Interviewer: The target is an Arm DNA-binding domain-containing protein from an uncultured Alistipes species, possibly just one domain of it. Its sequence is: MERKRFSVTYFLRKARTNKAGLTPILARITTNGVSKEIYIQCLVPADKWSQFKERATGKDKLCQQVNSYLDDYRAIGR

The binder is a nanobody, numbered sequentially rather than by an antibody scheme, and it starts as: EVQLVESGGGLVQPGGSLRLSCAASGRTFRLNMMAWFRQAPGQEREFVAGISPLGQIILYADSVRGRFTNSRDNSKNTLYLQMNSLRAEDTAVYYCAAVFFLETDSGRRASAYDYWGQGTLVTVSS

Backbone model:
Amino acid sequence: MERKRFSVTYFLRKARTNKAGLTPILARITTNGVSKEIYIQCLVPADKWSQFKERATGKDKLCQQVNSYLDDYRAIGR
Amino acid sequence: EVQLVESGGGLVQPGGSLRLSCAASGRTFRLNMMAWFRQAPGQEREFVAGISPLGQIILYADSVRGRFTNSRDNSKNTLYLQMNSLRAEDTAVYYCAAVFFLETDSGRRASAYDYWGQGTLVTVSS
Repeated sequence: MERKRFSVTYFLRKARTNKAGLTPILARITTNGVSKEIYIQCLVPADKWSQFKERATGKDKLCQQVNSYLDDYRAIGR
Repeated sequence: EVQLVESGGGLVQPGGSLRLSCAASGRTFRLNMMAWFRQAPGQEREFVAGISPLGQIILYADSVRGRFTNSRDNSKNTLYLQMNSLRAEDTAVYYCAAVFFLETDSGRRASAYDYWGQGTLVTVSS
């Protein structure tokens, strides 16, 4: 079975921050050179996000859950 | 493969309450967008409520907002719908639905969901 070439980049859409101060995370998914941006239905406070690391930066439960979700989401694409 | 089983339906008087549950099989429950739909006789399946994988985004149809509460417990692989202030027009078969990759703005459409339960009947009658 042929293995897909797959990459995921996570980024924030700060313009869509909700009333609770949570910002949606999007995934840019690249498969065989073609990219698509999707909402992955996950929110994070913008001040607790590192774009360089593409991860939530806090050690609180919310940030741990977000990072675990991002890891699981990336693993599906393999 | 995801299997979904709804429960908690029954007969209730107007103004009453019911709590529906949807038990999910599979290790990937926490990665699914989940939703409740309902279908009355002779009608198309109608969106009721949706909830994102981490429970951070909760959607409701206008007809149920303020009366129904959608929630999930990822440790028990279970989706819940608390229905209060029930009305005759809430009578329907209620379905649990799931999808792995929900793209933007499709979560209210039945066609967005890949996995469905068999439904549980809710009857609201005096």

What is the site like?

Designer: It spans a helical stretch around target Tyr69 and Asp72, and the strands and loop around target Gln41 and Leu43. All structures and effects here are computed predictions, plausible but unmeasured.

Interviewer: What does Leu54Phe, in the binder's CDR2 loop, do to binding?

Designer: It weakens predicted binding. Leucine rests against target Val66 and Tyr69, whereas the phenylalanine variant has no reliable placement. The ring may be too bulky there.

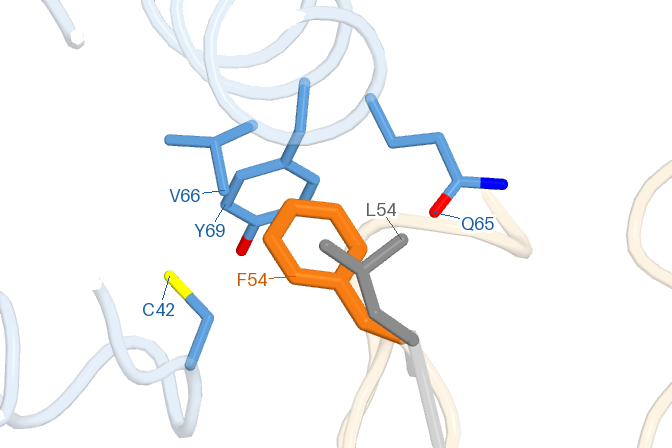
Leu54Phe with target Gln65, Val66 and Tyr69, showing the old side chain in gray, the new in orange and target residues in blue. Dashes in these pictures mark polar contacts in a single prediction; the discussion ignores those that don't recur across predictions.

Interviewer: Gain, loss or no change from Val99Ile, in CDR3?

Designer: A predicted gain, making this the running best. Neither side chain touches the target consistently, but binder Leu54 now meets target Gln65. The extra methyl group may act indirectly, by adjusting the loops.

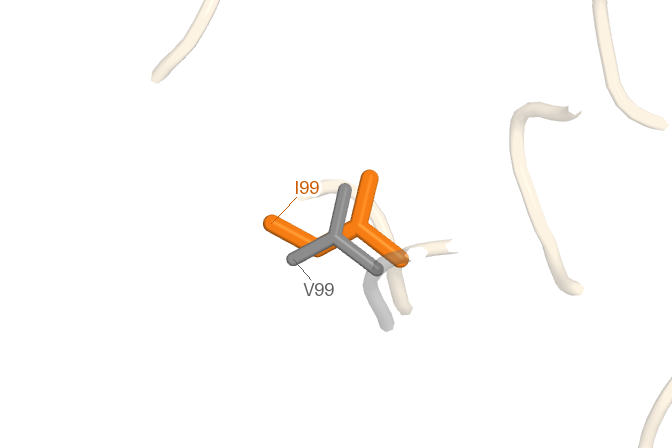
Val99Ile, with no target residue near enough to draw.

Interviewer: Characterise the effect of Leu31Trp in CDR1 with Pro53Gln in CDR2.

Designer: Very unfavourable for modelled binding. Leu31 lies against target Tyr69, Asp72 and Ile76, and Pro53 against target Gln41 and Tyr69. With both enlarged, no convincing complex forms, perhaps through crowding.

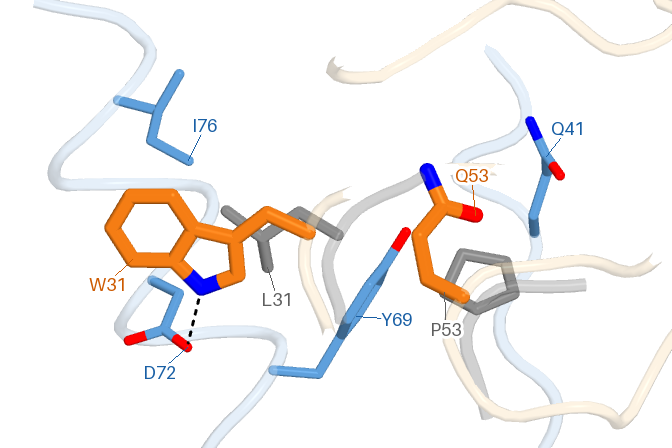
Leu31Trp and Pro53Gln with target Gln41, Tyr69, Asp72 and Ile76.

Interviewer: What do Gln56His in CDR2 and Phe101Leu in CDR3 do?

Designer: They greatly weaken predicted binding. Gln56 hydrogen-bonds to the backbone of target Leu43, while Phe101 sits against target Tyr69 and Tyr73. The variant's position is uncertain, and either replacement could be responsible.

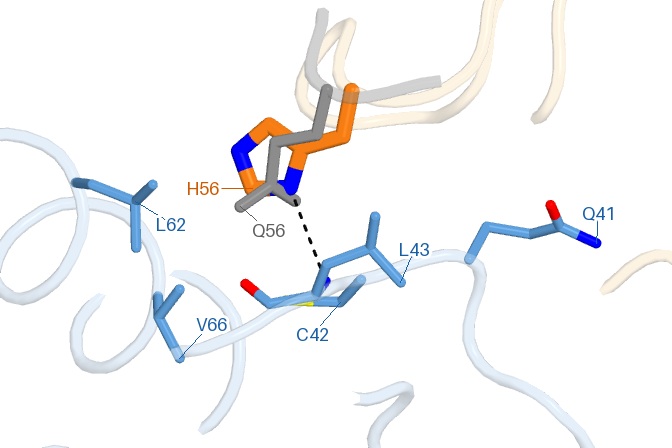
Gln56His with target Gln41, Cys42 and Leu43.

Interviewer: Gain, loss or no change from Leu102Tyr, in CDR3?

Designer: A predicted loss. Leucine has no stable partner, and tyrosine reaches target Gln41. However, binder Ile57 loses that same glutamine and binder Leu54 loses target Gln65, so the new contact seems to displace more useful ones.

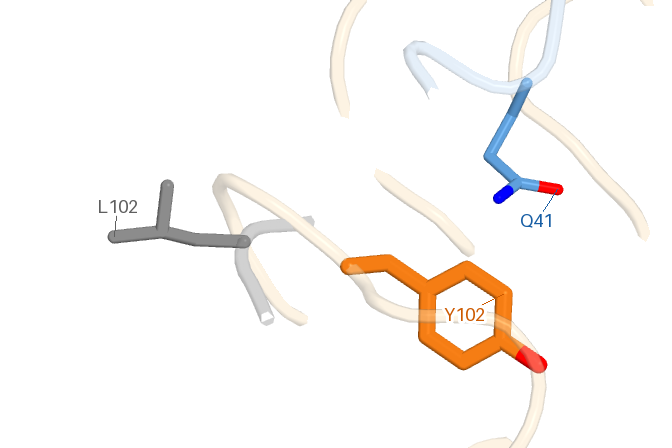
Leu102Tyr with target Gln41, the old binder laid onto the new pose.

Interviewer: Characterise the effect of Leu54Phe paired with Glu103Tyr, in CDR3.

Designer: Very unfavourable: expected binding suffers, and the complex becomes ill-defined. Leu54 contacts target Gln65 and Val66, while Glu103 touches target Ile38 and forms a salt bridge with target Lys36. Tyrosine cannot supply that charge, which may compound the cost of phenylalanine.

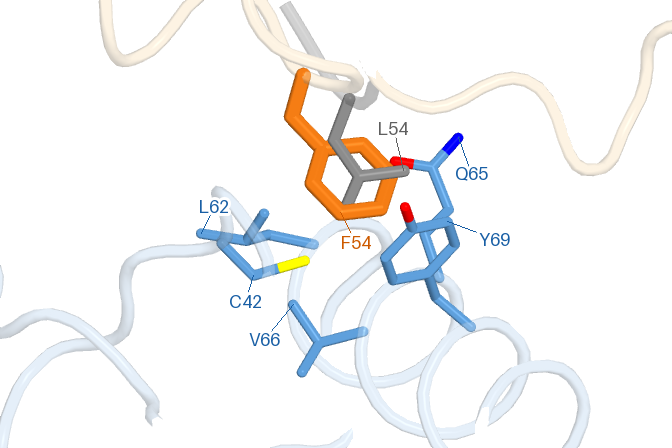
Leu54Phe with target Leu62, Gln65, Val66 and Tyr69.

Interviewer: What does Leu31Asn do to binding?

Designer: It sharply weakens predicted binding, leaving no trustworthy arrangement. In this background, a polar amide apparently cannot stand in for leucine against target Tyr69, Asp72 and Ile76.

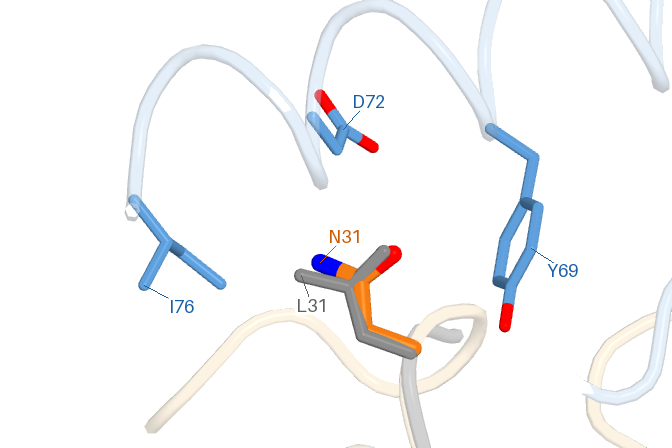
Leu31Asn with target Tyr69, Asp72 and Ile76.

Interviewer: Gain, loss or no change from Arg30Ile, in CDR1?

Designer: A computed loss. Arginine forms a salt bridge with target Asp72, whereas the shorter, uncharged isoleucine only grazes that residue and target Tyr69. The missing charge pair is the likely cause, though binder Ile57 also leaves target Gln41.

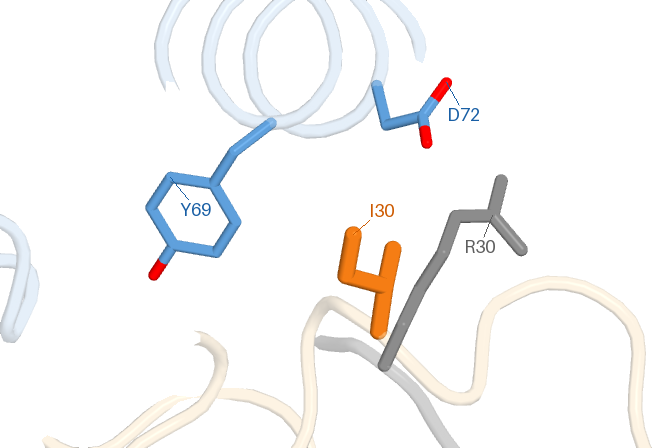
Arg30Ile with target Tyr69 and Asp72.

Interviewer: Characterise the effect of Pro53Ser together with Asp105Tyr, in CDR3.

Designer: Strongly unfavourable for predicted binding, with no dependable placement. The proline that meets target Gln41 and Tyr69 is gone, while Asp105 has no lasting contact to lose. This pair alone cannot apportion the blame.

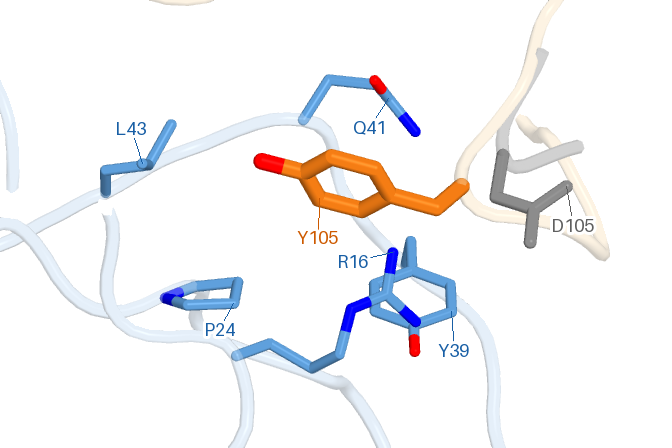
Asp105Tyr with target Tyr39, Gln41 and Leu43.

Interviewer: What does Pro53Ser do by itself?

Designer: It greatly weakens modelled binding, so it is enough to unsettle the complex without Asp105Tyr. Proline's ring probably both fits against target Gln41 and Tyr69 and holds CDR2 in shape, which would also explain the result with glutamine.

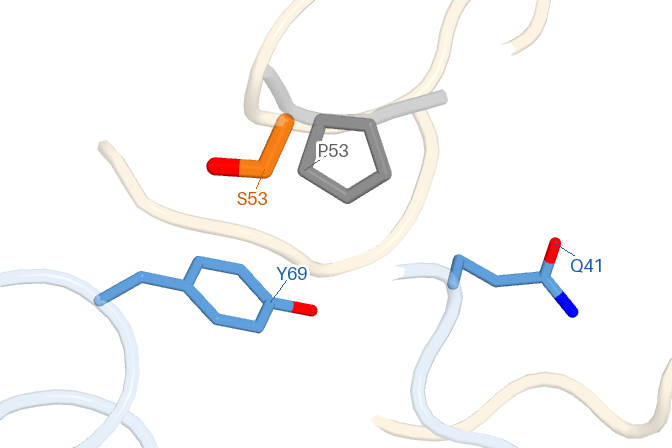
Pro53Ser with target Gln41 and Tyr69.

Interviewer: Gain, loss or no change from Gln56Leu?

Designer: A large predicted loss, with no clear bound position. Leucine's side chain cannot make glutamine's hydrogen bond to the backbone of target Leu43. Since the histidine variant also fares badly, the amide's reach and geometry may matter.

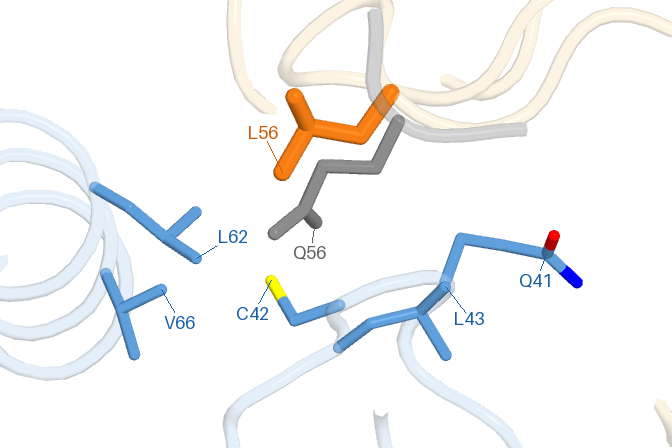
Gln56Leu with target Cys42, Leu43 and Leu62.

Interviewer: Characterise the effect of Phe101Met with Thr104Ile, both in CDR3.

Designer: Unfavourable: computed binding suffers. Methionine keeps target Tyr73 but loses Tyr69, perhaps lacking the ring's breadth. Position 104 skims target Gln41 either way. Binder Leu102 gains a backbone hydrogen bond to that glutamine, but binder Leu54 loses target Gln65 and Val66, and binder Glu103 loses target Ile38.

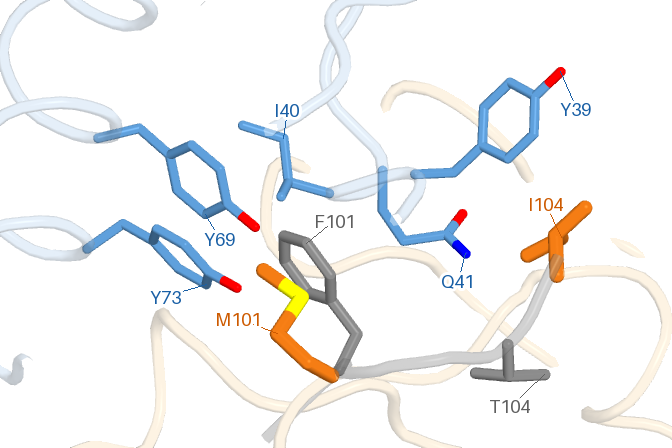
Phe101Met and Thr104Ile with target Gln41, Tyr69 and Tyr73.

Interviewer: What do Leu31Ile and Leu102Asn do to binding?

Designer: They weaken it in the prediction. Isoleucine, branching closer to the backbone, keeps target Asp72 and Ile76 but misses Tyr69. Position 102 has no steady partner before or after, though an indirect contribution remains possible.

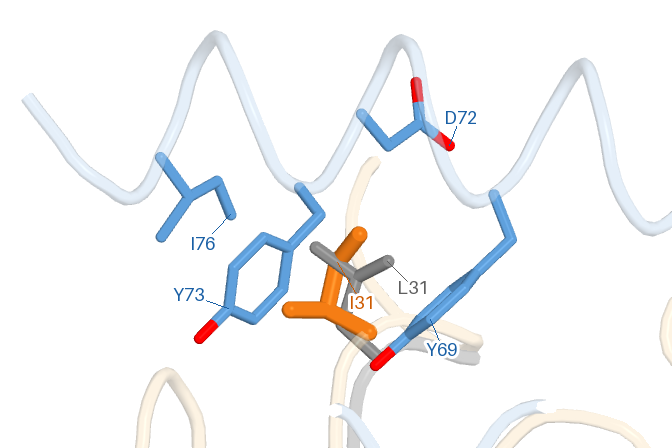
Leu31Ile with target Tyr69, Asp72 and Ile76.

Interviewer: Gain, loss or no change from Phe100Arg and Thr104Asp, in CDR3?

Designer: A predicted gain, and both join Val99Ile in the running best. Phe100 brushes target Ile76, and arginine extends that light contact to target Gly77 and Arg78. Position 104 goes from skimming target Gln41 to a backbone hydrogen bond with it, while binder Ile57 loses that glutamine. The bond may help, but neither replacement can take sole credit.

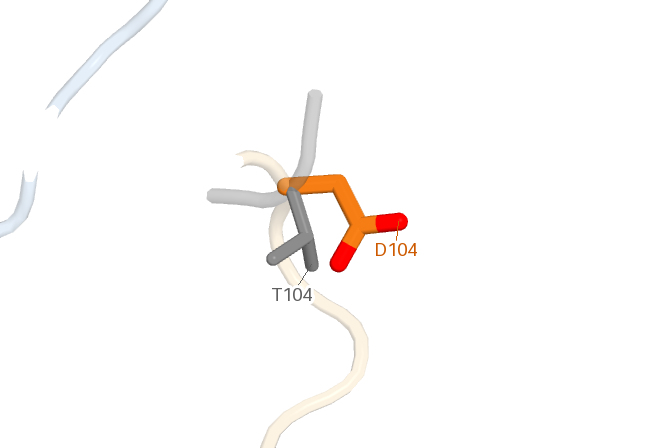
Thr104Asp, with no target residue near enough to draw.

Interviewer: Characterise the effect of Leu31Ser combined with Ile57Leu, in CDR2.

Designer: Favourable: modelled binding improves, and both enter the running best. Serine only grazes target Tyr69 and Asp72, where leucine sits firmly, and position 57 keeps target Leu43. Those contacts do not explain the gain. Elsewhere, binder Glu103 gains a salt bridge with target Arg78, and binder Asp105 a backbone hydrogen bond to target Gln41, suggesting that CDR3 settles differently.

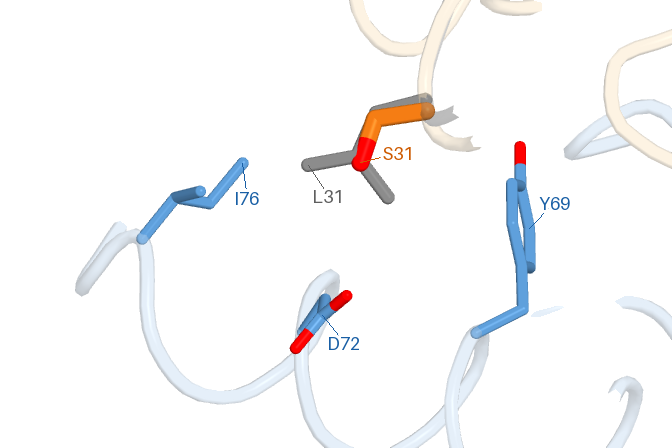
Leu31Ser with target Tyr69, Asp72 and Ile76.

Interviewer: What does Arg100Leu do to binding?

Designer: It greatly weakens expected binding, and the placement becomes unreliable. Arginine makes only glancing contact with target Ile76, so the contacts leave this unexplained. Earlier designs manage with phenylalanine, so charge is not a universal requirement here.

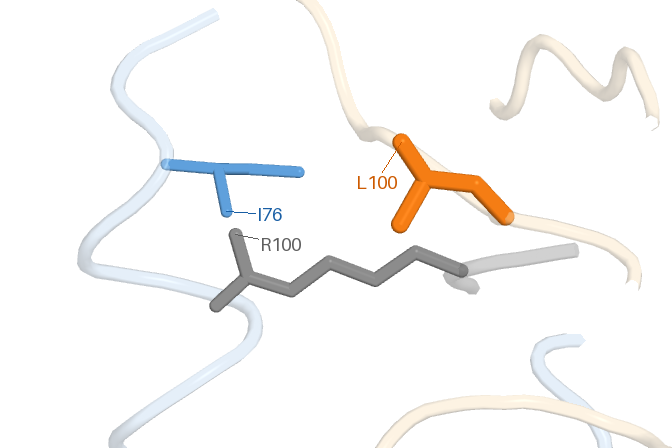
Arg100Leu with target Ile76, the variant laid onto the earlier design's pose.

Interviewer: Gain, loss or no change from Leu54Ile with Leu57Phe?

Designer: A large predicted loss. Leu54 fits against target Gln65 and Val66, and Leu57 against target Leu43, but the variant finds no convincing fit. Both replacements remain hydrophobic, which points to shape at one or both positions.

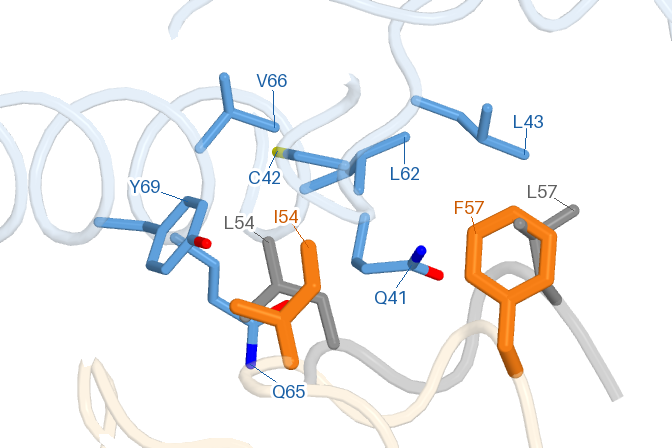
Leu54Ile and Leu57Phe with target Leu43, Gln65 and Val66.

Interviewer: Which design is best overall?

Designer: The one carrying Leu31Ser, Ile57Leu, Val99Ile, Phe100Arg and Thr104Asp. It is predicted to bind far better than the start, with a confidently modelled interface. Its sequence is: EVQLVESGGGLVQPGGSLRLSCAASGRTFRSNMMAWFRQAPGQEREFVAGISPLGQLILYADSVRGRFTNSRDNSKNTLYLQMNSLRAEDTAVYYCAAIRFLEDDSGRRASAYDYWGQGTLVTVSS

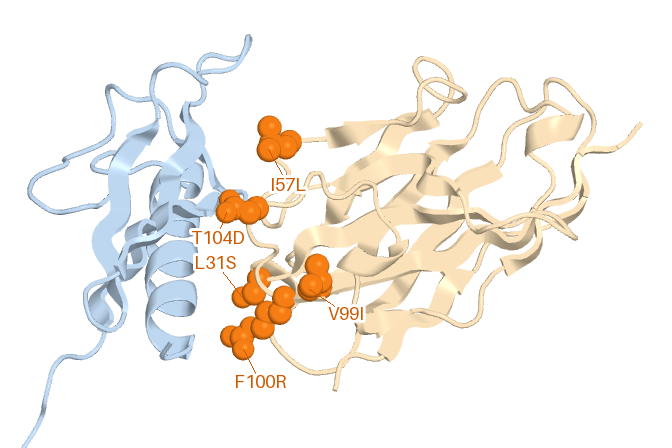
The whole final complex, with the target pale blue, the binder pale orange and side chains that differ from the start as orange spheres.

Interviewer: What does this target want from a binder?

Designer: Along the helix, the predictions favour a positive binder Arg30, which pairs with target Asp72 and hydrogen-bonds to target Ser68. They also favour a rigid Pro53 against target Gln41 and Tyr69, and Leu54 against target Gln65 and Val66. An aromatic binder Phe101 covers target Tyr69, Asp72, Tyr73 and Ile76, although no variant isolates its value.

Along the strands, they favour binder Gln56 for its hydrogen bond to the backbone of target Leu43, with binder Leu57 alongside. The best design also has an acidic CDR3 stretch: Glu103 bonds to target Tyr73 and Arg78, Asp104 to the backbone of target Tyr39, and the backbone of Asp105 to target Gln41. Binder Ile99 and Arg100 are worth keeping despite little direct contact.

On the binder, the predictions argue against phenylalanine at 54, tyrosine at 102, losing Pro53, and aliphatic replacements at 30, 56 or 100. Position 31 seems to depend on context: asparagine does badly alone, yet serine belongs to the best design.